Client: The site I care about features a phenylalanine on a loop just past a strand. The target is NADH-quinone oxidoreductase subunit F from Eubacteriales: MRVTICIGSACHLKGSREIIQQLQELVTEHGLSEKVDLNGSFCSGNCVNGVCVTVDDKLYSLKPDDTKEFFEKEILGRL

My starting binder is a nanobody: DVQLVESGGGLVQPGGSLRLSCAASESNFSKHQYAWYRQGPGEQRELVAVISRQGREDYADSVKGRFTISRDNAKNMVYLLMSNLRPEDTAVYYCNRVMYEPWGQGTQVTVSS

Folding the sequences together gives this model.
Amino acid sequence: MRVTICIGSACHLKGSREIIQQLQELVTEHGLSEKVDLNGSFCSGNCVNGVCVTVDDKLYSLKPDDTKEFFEKEILGRL
Amino acid sequence: DVQLVESGGGLVQPGGSLRLSCAASESNFSKHQYAWYRQGPGEQRELVAVISRQGREDYADSVKGRFTISRDNAKNMVYLLMSNLRPEDTAVYYCNRVMYEPWGQGTQVTVSS
């Protein structure tokens, strides 16, 4: 499973760093470091409403406060 | 803490080349992604290139075919080879460990005839 988080300057200001930190912690806590590949990349979508995140090429827009729920639904729920 | 030190900037003519270096002071260099950003006069900092832990590269459209990011895990170095430089490439260039580290001082690249 490939999870990509936008690290462009606009998404940086919107909290991509905090989202990435939470995701790295959650992946590690659940023992998923070999199944989930977290990457930073260029923005691939509309970053106006939040940080662009993709899971196996499906695009989402996240805020830092949504990260745990997103992980449970869209990462854990798809394994 | 990680410290990142950028170097290799300078004054170059259009069409010229420079290689920027980024020295990382950390023991887990091979486990991290690195990126180059740049900030031109009066502009926001923008992502230029990224290199994954496995060596996969990606680039901004404006620099594709001209810039090459690379890494040397034995020396804890990240490089940005810039060729066919243009005046619009003039900026302070920053190396960053993807997503968390404070910004360094950067290295100035000036492309002018």

Consultant: That is target Phe42, numbering each chain sequentially rather than by an antibody scheme. Binder Leu47, Val50, Asp58 and Ala60 gather around it. Every structure and outcome here is computed, with nothing measured in a lab.

Client: In the binder's CDR2, Arg53 forms a salt bridge with target Asp37, and Asp58 rests on Phe42. Which way does affinity move with Arg53→Lys/Asp58→Gln?

Consultant: It is predicted to stay put. Lys53 loses the bridge and only grazes target Leu38, while Gln58 still meets Phe42, so the bridge seems dispensable. The parent, our best design so far, is unchanged.

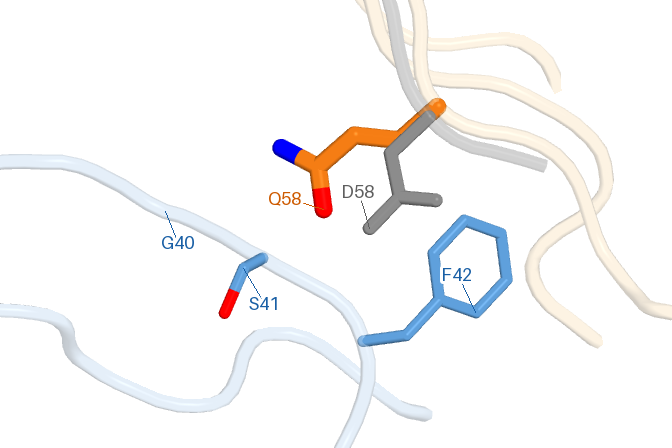
Asp58→Gln beside target Gly40, Ser41 and Phe42, with the old side chain gray, the new one orange and target residues blue. The close-ups each come from a single predicted structure, whose polar contacts are dashed; the text counts only contacts that most of the models share.

Client: Met99 in CDR3 touches target Ile7 and Ile20. How would Met99→Phe change the interaction?

Consultant: It would strengthen it, by prediction, making this the parent. Phe99 keeps both contacts and adds target Ile5, Leu38, Asn39 and Gly40, while binder Asp58 gains a hydrogen bond to Ser41. The ring probably fills this largely hydrophobic patch better than flexible methionine.

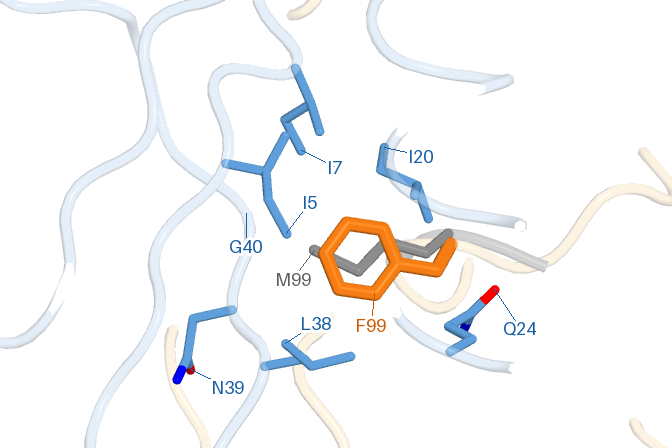
Met99→Phe among target Ile5, Ile7, Ile20 and Leu38, with the old binder laid onto the new pose.

Client: Binder Arg56 lies against target Arg2 despite their like charges, and Asp58 contacts Ser41 and Phe42. What would you expect from Arg56→Tyr/Asp58→Ser?

Consultant: Expect weaker binding, likely. The candidate has no reliable docked arrangement to inspect. Lost contacts may outweigh any relief from repulsion, but I can't separate the swaps.

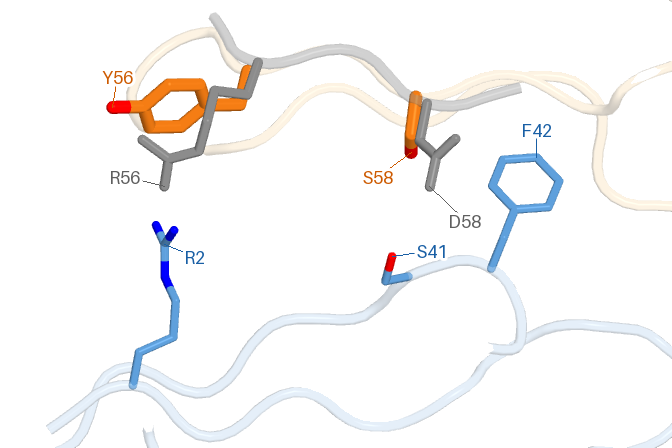
Arg56→Tyr/Asp58→Ser with target Arg2, Ser41 and Phe42.

Client: Take Arg56 again, next to target Arg2, and Phe99 in its hydrophobic patch. If Arg56→Asp/Phe99→Val were the only difference from the parent, would binding remain the same?

Consultant: No, it is predicted to decrease, and the binder's placement becomes uncertain. Aspartate could in principle complement Arg2, whereas valine may be too small to replace the ring. Still, either could be responsible.

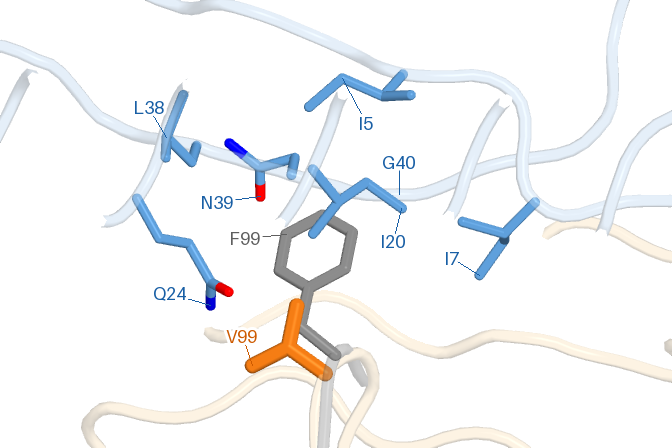
Phe99→Val near target Ile5, Ile7, Ile20 and Leu38, with the variant laid onto the earlier pose.

Client: Binder Val50 now just brushes target Gly40 and Ser41, and Arg56 still meets Arg2. Where does affinity go with Val50→Asp/Arg56→Lys?

Consultant: Downward in the prediction, with no dependable pose. Lysine preserves the charge, so I suspect the cost of partly burying an aspartate, though that swap isn't isolated.

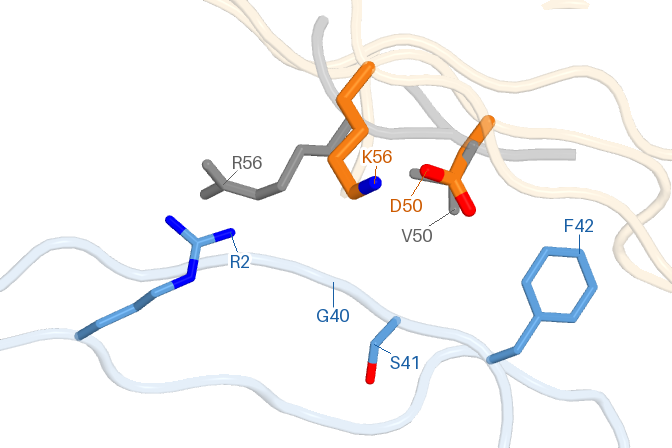
Val50→Asp/Arg56→Lys with target Arg2, Gly40, Ser41 and Phe42.

Client: How would Arg53→Tyr/Asp58→Ser affect things? The arginine pairs with target Asp37, and the aspartate with Ser41 and Phe42.

Consultant: It would greatly weaken predicted binding, leaving no trustworthy pose. Lysine and glutamine are tolerated at these positions, so perhaps the trouble is a bulky ring at 53, too short a side chain at 58, or both.

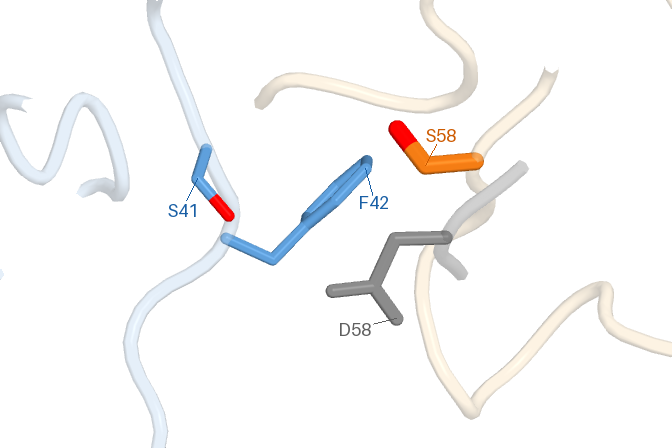
Asp58→Ser beside target Ser41 and Phe42.

Client: Binder Glu57 makes no lasting contact with the target. What should I expect from Glu57→Thr?

Consultant: Expect roughly unchanged binding. Threonine doesn't engage the target either, which probably explains it. The parent still carries only Met99→Phe.

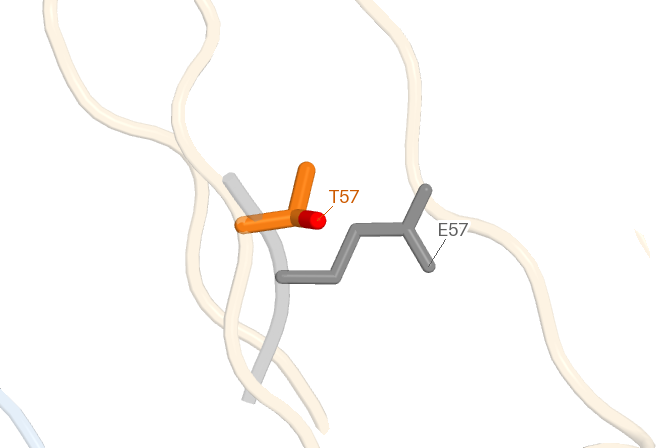
Glu57→Thr, with no target residue close enough to draw.

Client: In CDR1, Asn28 has no steady partner and Gln33 hydrogen-bonds to target Gly40's backbone. Binder Arg53 bridges to Asp37, and Phe99 sits by Ile7 and Ile20. Would binding stay the same with Asn28→Arg/Gln33→Ile/Arg53→Thr/Phe99→Tyr?

Consultant: No, it is predicted to increase, and this becomes the parent. The pose shifts. Thr53 hydrogen-bonds to target Asp37 and to Leu38's backbone, also pairing with Leu38 main chain to main chain. Ile33 lies against target Leu38 and Asn39, its backbone bonding to Gln24. Tyr99 meets target His12, its backbone bonding to Arg17, and Arg28 grazes target Thr28.

Binder Lys31 and His32 gain contacts with Ser33 and Gln24 respectively, while binder Asp58 loses its Ser41 bond and Glu101 its salt bridge to Arg17. A smaller residue at 53 may let CDR2 close on the target strand, but the credit belongs to the whole set.

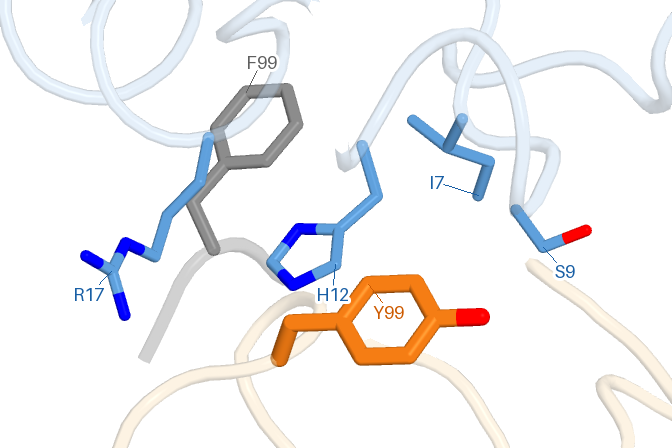
Phe99→Tyr near target Ile7, His12 and Arg17, with the old binder laid onto the new pose.

Client: Binder Gln54 now bonds to the backbone of target Ser33 and Glu34 and contacts Asp37, while Tyr99 meets His12 and Arg17. Which direction does affinity take with Gln54→Arg/Tyr99→Phe?

Consultant: Downward, as modelled. Arg54 keeps Glu34 and Asp37 but loses Ser33. Phe99 touches target Ile7, His12, Ser16, Arg17 and Ile20, yet binder Val98 leaves Ile20, Tyr100 leaves Gln21, and Ile33 loses its Gln24 bond. The ring may settle in at its neighbours' expense.

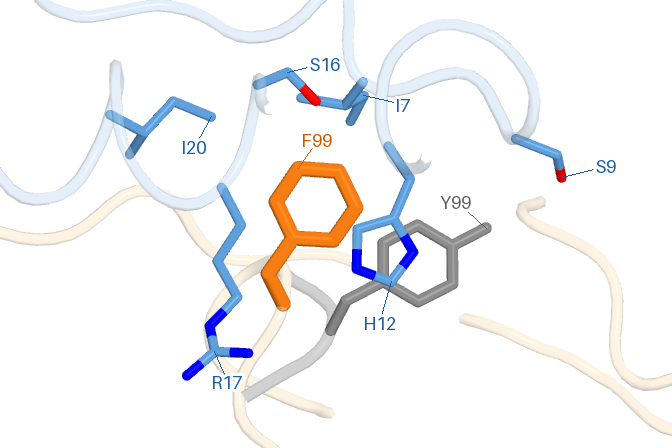
Tyr99→Phe among target Ile7, His12, Ser16, Arg17 and Ile20.

Client: Binder Arg28 skims target Thr28, and Thr53 bonds to Asp37 and Leu38. What would Arg28→Lys/Thr53→Arg do to the interaction?

Consultant: It would weaken it sharply, according to the prediction, and no convincing pose emerges. Arginine fits at 53 in the starting arrangement, but the shifted one may leave it no room. Lys28 could also contribute.

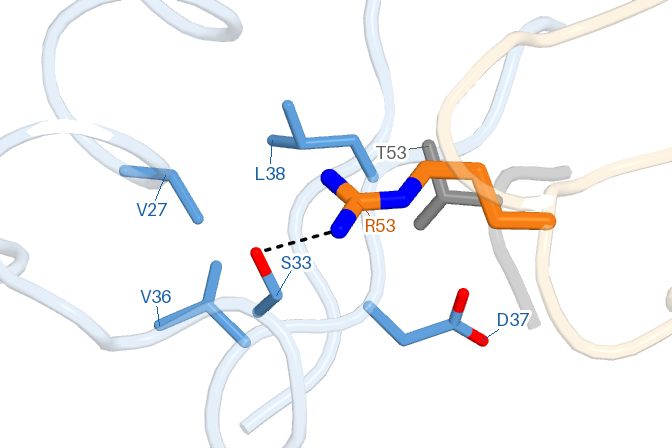
Thr53→Arg beside target Ser33, Val36, Asp37 and Leu38.

Client: Binder His32 leans on target Gln24, and Glu57 still lacks a partner. What would you expect with His32→Tyr/Glu57→Thr?

Consultant: Expect stronger binding, probably, so both swaps join the parent. Tyr32 leans on the same Gln24 and Thr57 stays unengaged, so the contacts don't explain the gain. Since Glu57→Thr alone looks neutral in an earlier parent, I suspect the larger ring covers Gln24 better.

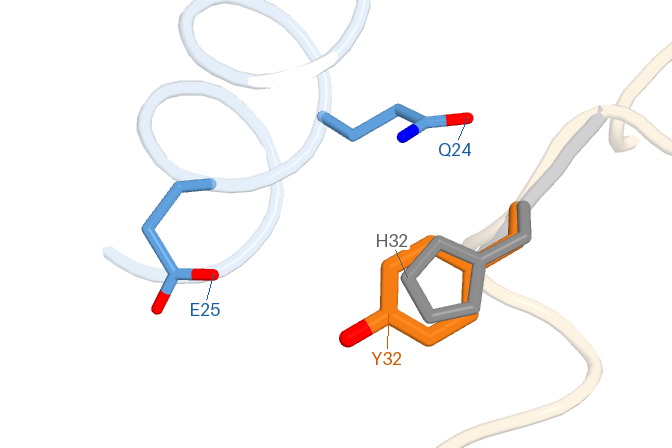
His32→Tyr beside target Gln24 and Glu25.

Client: Binder Val50 now nestles against target Ile7 and Gly40. With Val50→Asn as the only difference, would binding hold steady?

Consultant: No, computed binding would decrease. Asn50 keeps both contacts and adds a hydrogen bond to Gly40's backbone, while binder Tyr100 loses Gln21. The new bond probably doesn't repay stripping water from an amide beside Ile7.

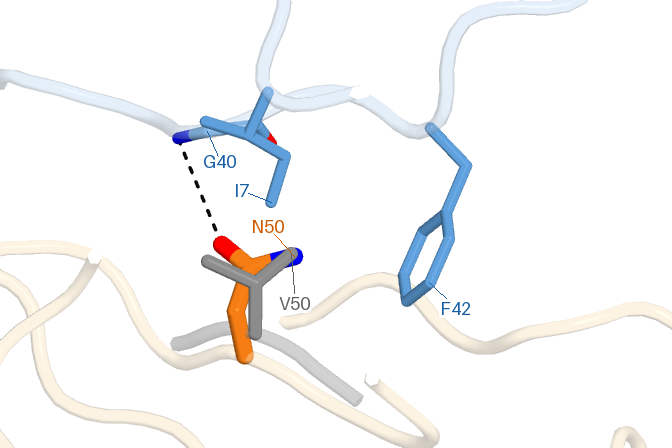
Val50→Asn with target Ile7, Gly40 and Phe42.

Client: Binder Tyr32 touches target Gln24, while Ser52 bonds to Asp37 and touches Asn39. Which way does affinity move with Tyr32→Met/Ser52→Ala?

Consultant: Downward, by prediction. Met32 keeps Gln24, and Ala52 keeps Asn39 without the Asp37 bond. Binder Arg56 gains Asn39 and Asp58 bonds to Ser41 and Phe42's backbone, but Val98 loses Ile20. Losing the ring or that hydrophobic contact may matter more than the added bonds.

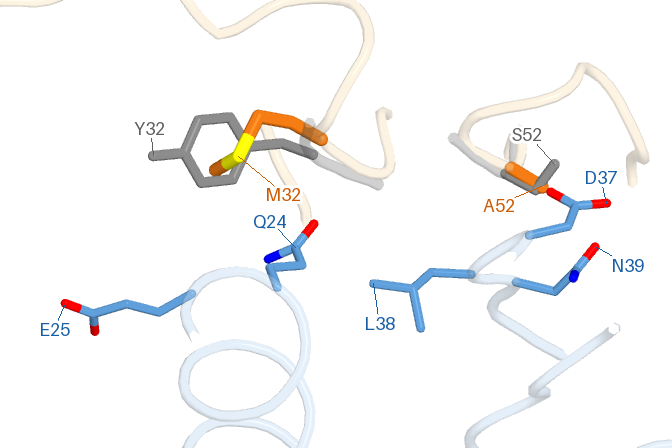
Tyr32→Met/Ser52→Ala with target Gln24, Asp37 and Asn39.

Client: Binder Tyr59 scarcely reaches target Phe42. How would Tyr59→Phe alter the interaction?

Consultant: The prediction is that it likely wouldn't. Phe59 is just as peripheral, so the hydroxyl seems unimportant here. The parent keeps tyrosine.

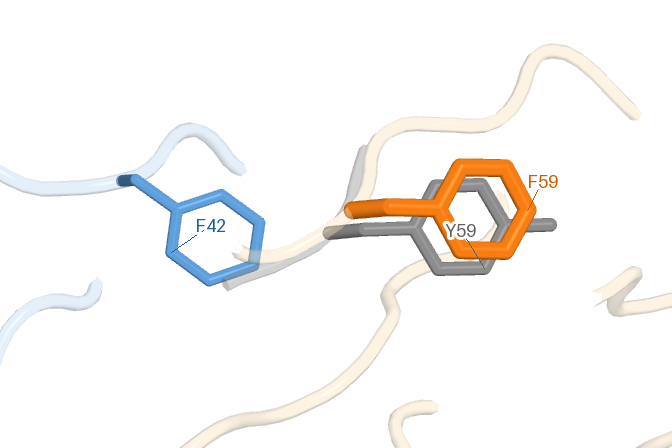
Tyr59→Phe near target Phe42.

Client: Binder Gln54 still contacts target Ser33, Glu34 and Asp37, and Tyr99 lies against His12 and Arg17. What do you expect of Gln54→Leu/Tyr99→Phe?

Consultant: Expect weaker binding, likely. Leu54 keeps Asp37, but its side chain cannot bond to the backbone of Ser33 or Glu34. Phe99 again adds Ile7, Ser16 and Ile20 as binder Val98 loses Ile20 and Tyr100 loses Gln21. That repetition suggests tyrosine suits this pose, although both candidates also give up Gln54.

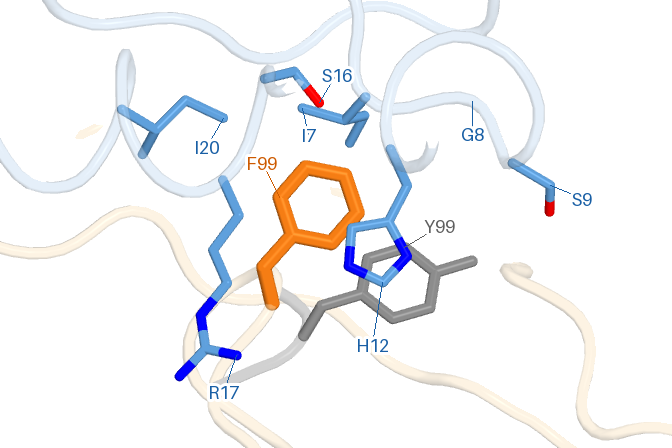
Tyr99→Phe with target Ile7, His12, Ser16, Arg17 and Ile20.

Client: Binder Ser52 contacts target Asp37 and Asn39, and Val98 touches Ile7 and Ile20. Would binding remain the same with Ser52→Gly/Val98→Ile?

Consultant: No, it is predicted to increase, and both swaps are kept. Ile98 holds both isoleucines, while Gly52 only brushes Leu38 and Asn39. Binder Val50, Arg56 and Asp58 gain packing against Phe42, Asn39 and Ser41 respectively. Binder positions 52, 53 and 54 lose their hydrogen bonds to Asp37, and Lys31 leaves target Thr28. A larger hydrophobe and a more compact CDR2 may together improve the fit enough to compensate.

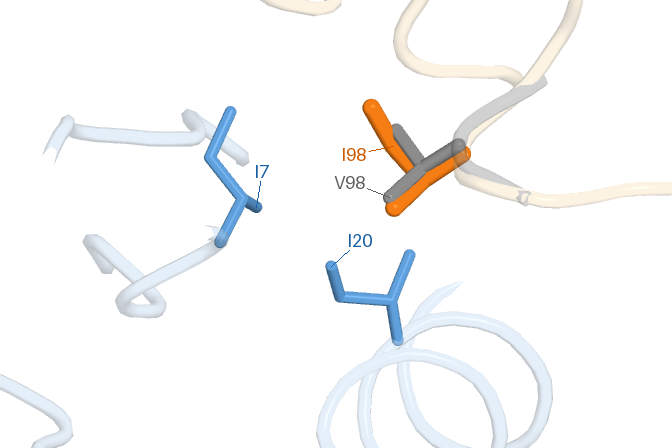
Val98→Ile beside target Ile7 and Ile20.

Client: Which design comes out best overall?

Consultant: That one, with a confidently modelled interface and predicted binding far better than the start: DVQLVESGGGLVQPGGSLRLSCAASESRFSKYIYAWYRQGPGEQRELVAVIGTQGRTDYADSVKGRFTISRDNAKNMVYLLMSNLRPEDTAVYYCNRIYYEPWGQGTQVTVSS

It carries Asn28→Arg/His32→Tyr/Gln33→Ile/Ser52→Gly/Arg53→Thr/Glu57→Thr/Val98→Ile/Met99→Tyr.

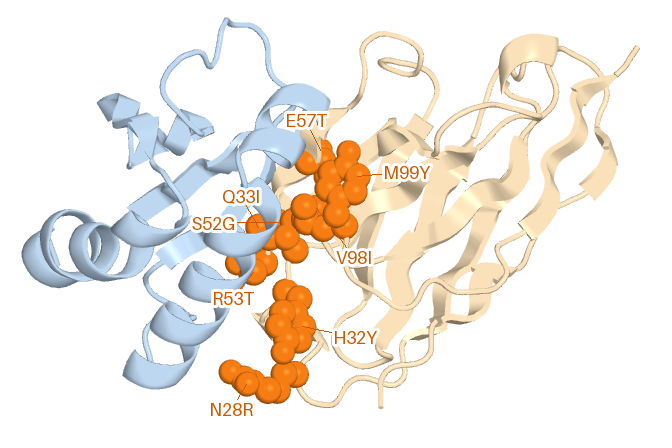
The whole final complex, with the target pale blue, the binder pale orange and side chains that differ from the start as orange spheres.

Client: So what does this target want from a binder?

Consultant: The predictions favor hydrophobic cover for target Ile7, Ile20 and Phe42, supplied by binder Leu47, Val50, Ala60 and Ile98. They favor aromatic rings at binder 99, where tyrosine meets His12 and Arg17, and at 32, against Gln24. Along the target strand they favor binder Ile33 for packing, compact Gly52 and Thr53, and hydrogen bonds from Thr53 and Gln54 to the target's backbone, whereas bonds to Asp37 appear expendable. At the edge, binder Arg28 ends up in a salt bridge with target Glu25.

They argue against polar residues at binder 50, bulk at 53 once the pose has shifted, and valine at 99. Arg56 is best left alone despite its like-charged neighbour, and serine at 58 appears only in candidates predicted to be weaker. Most of these preferences come from combined swaps, so they are less certain than the single-swap evidence for a ring over methionine at 99 and valine over asparagine at 50.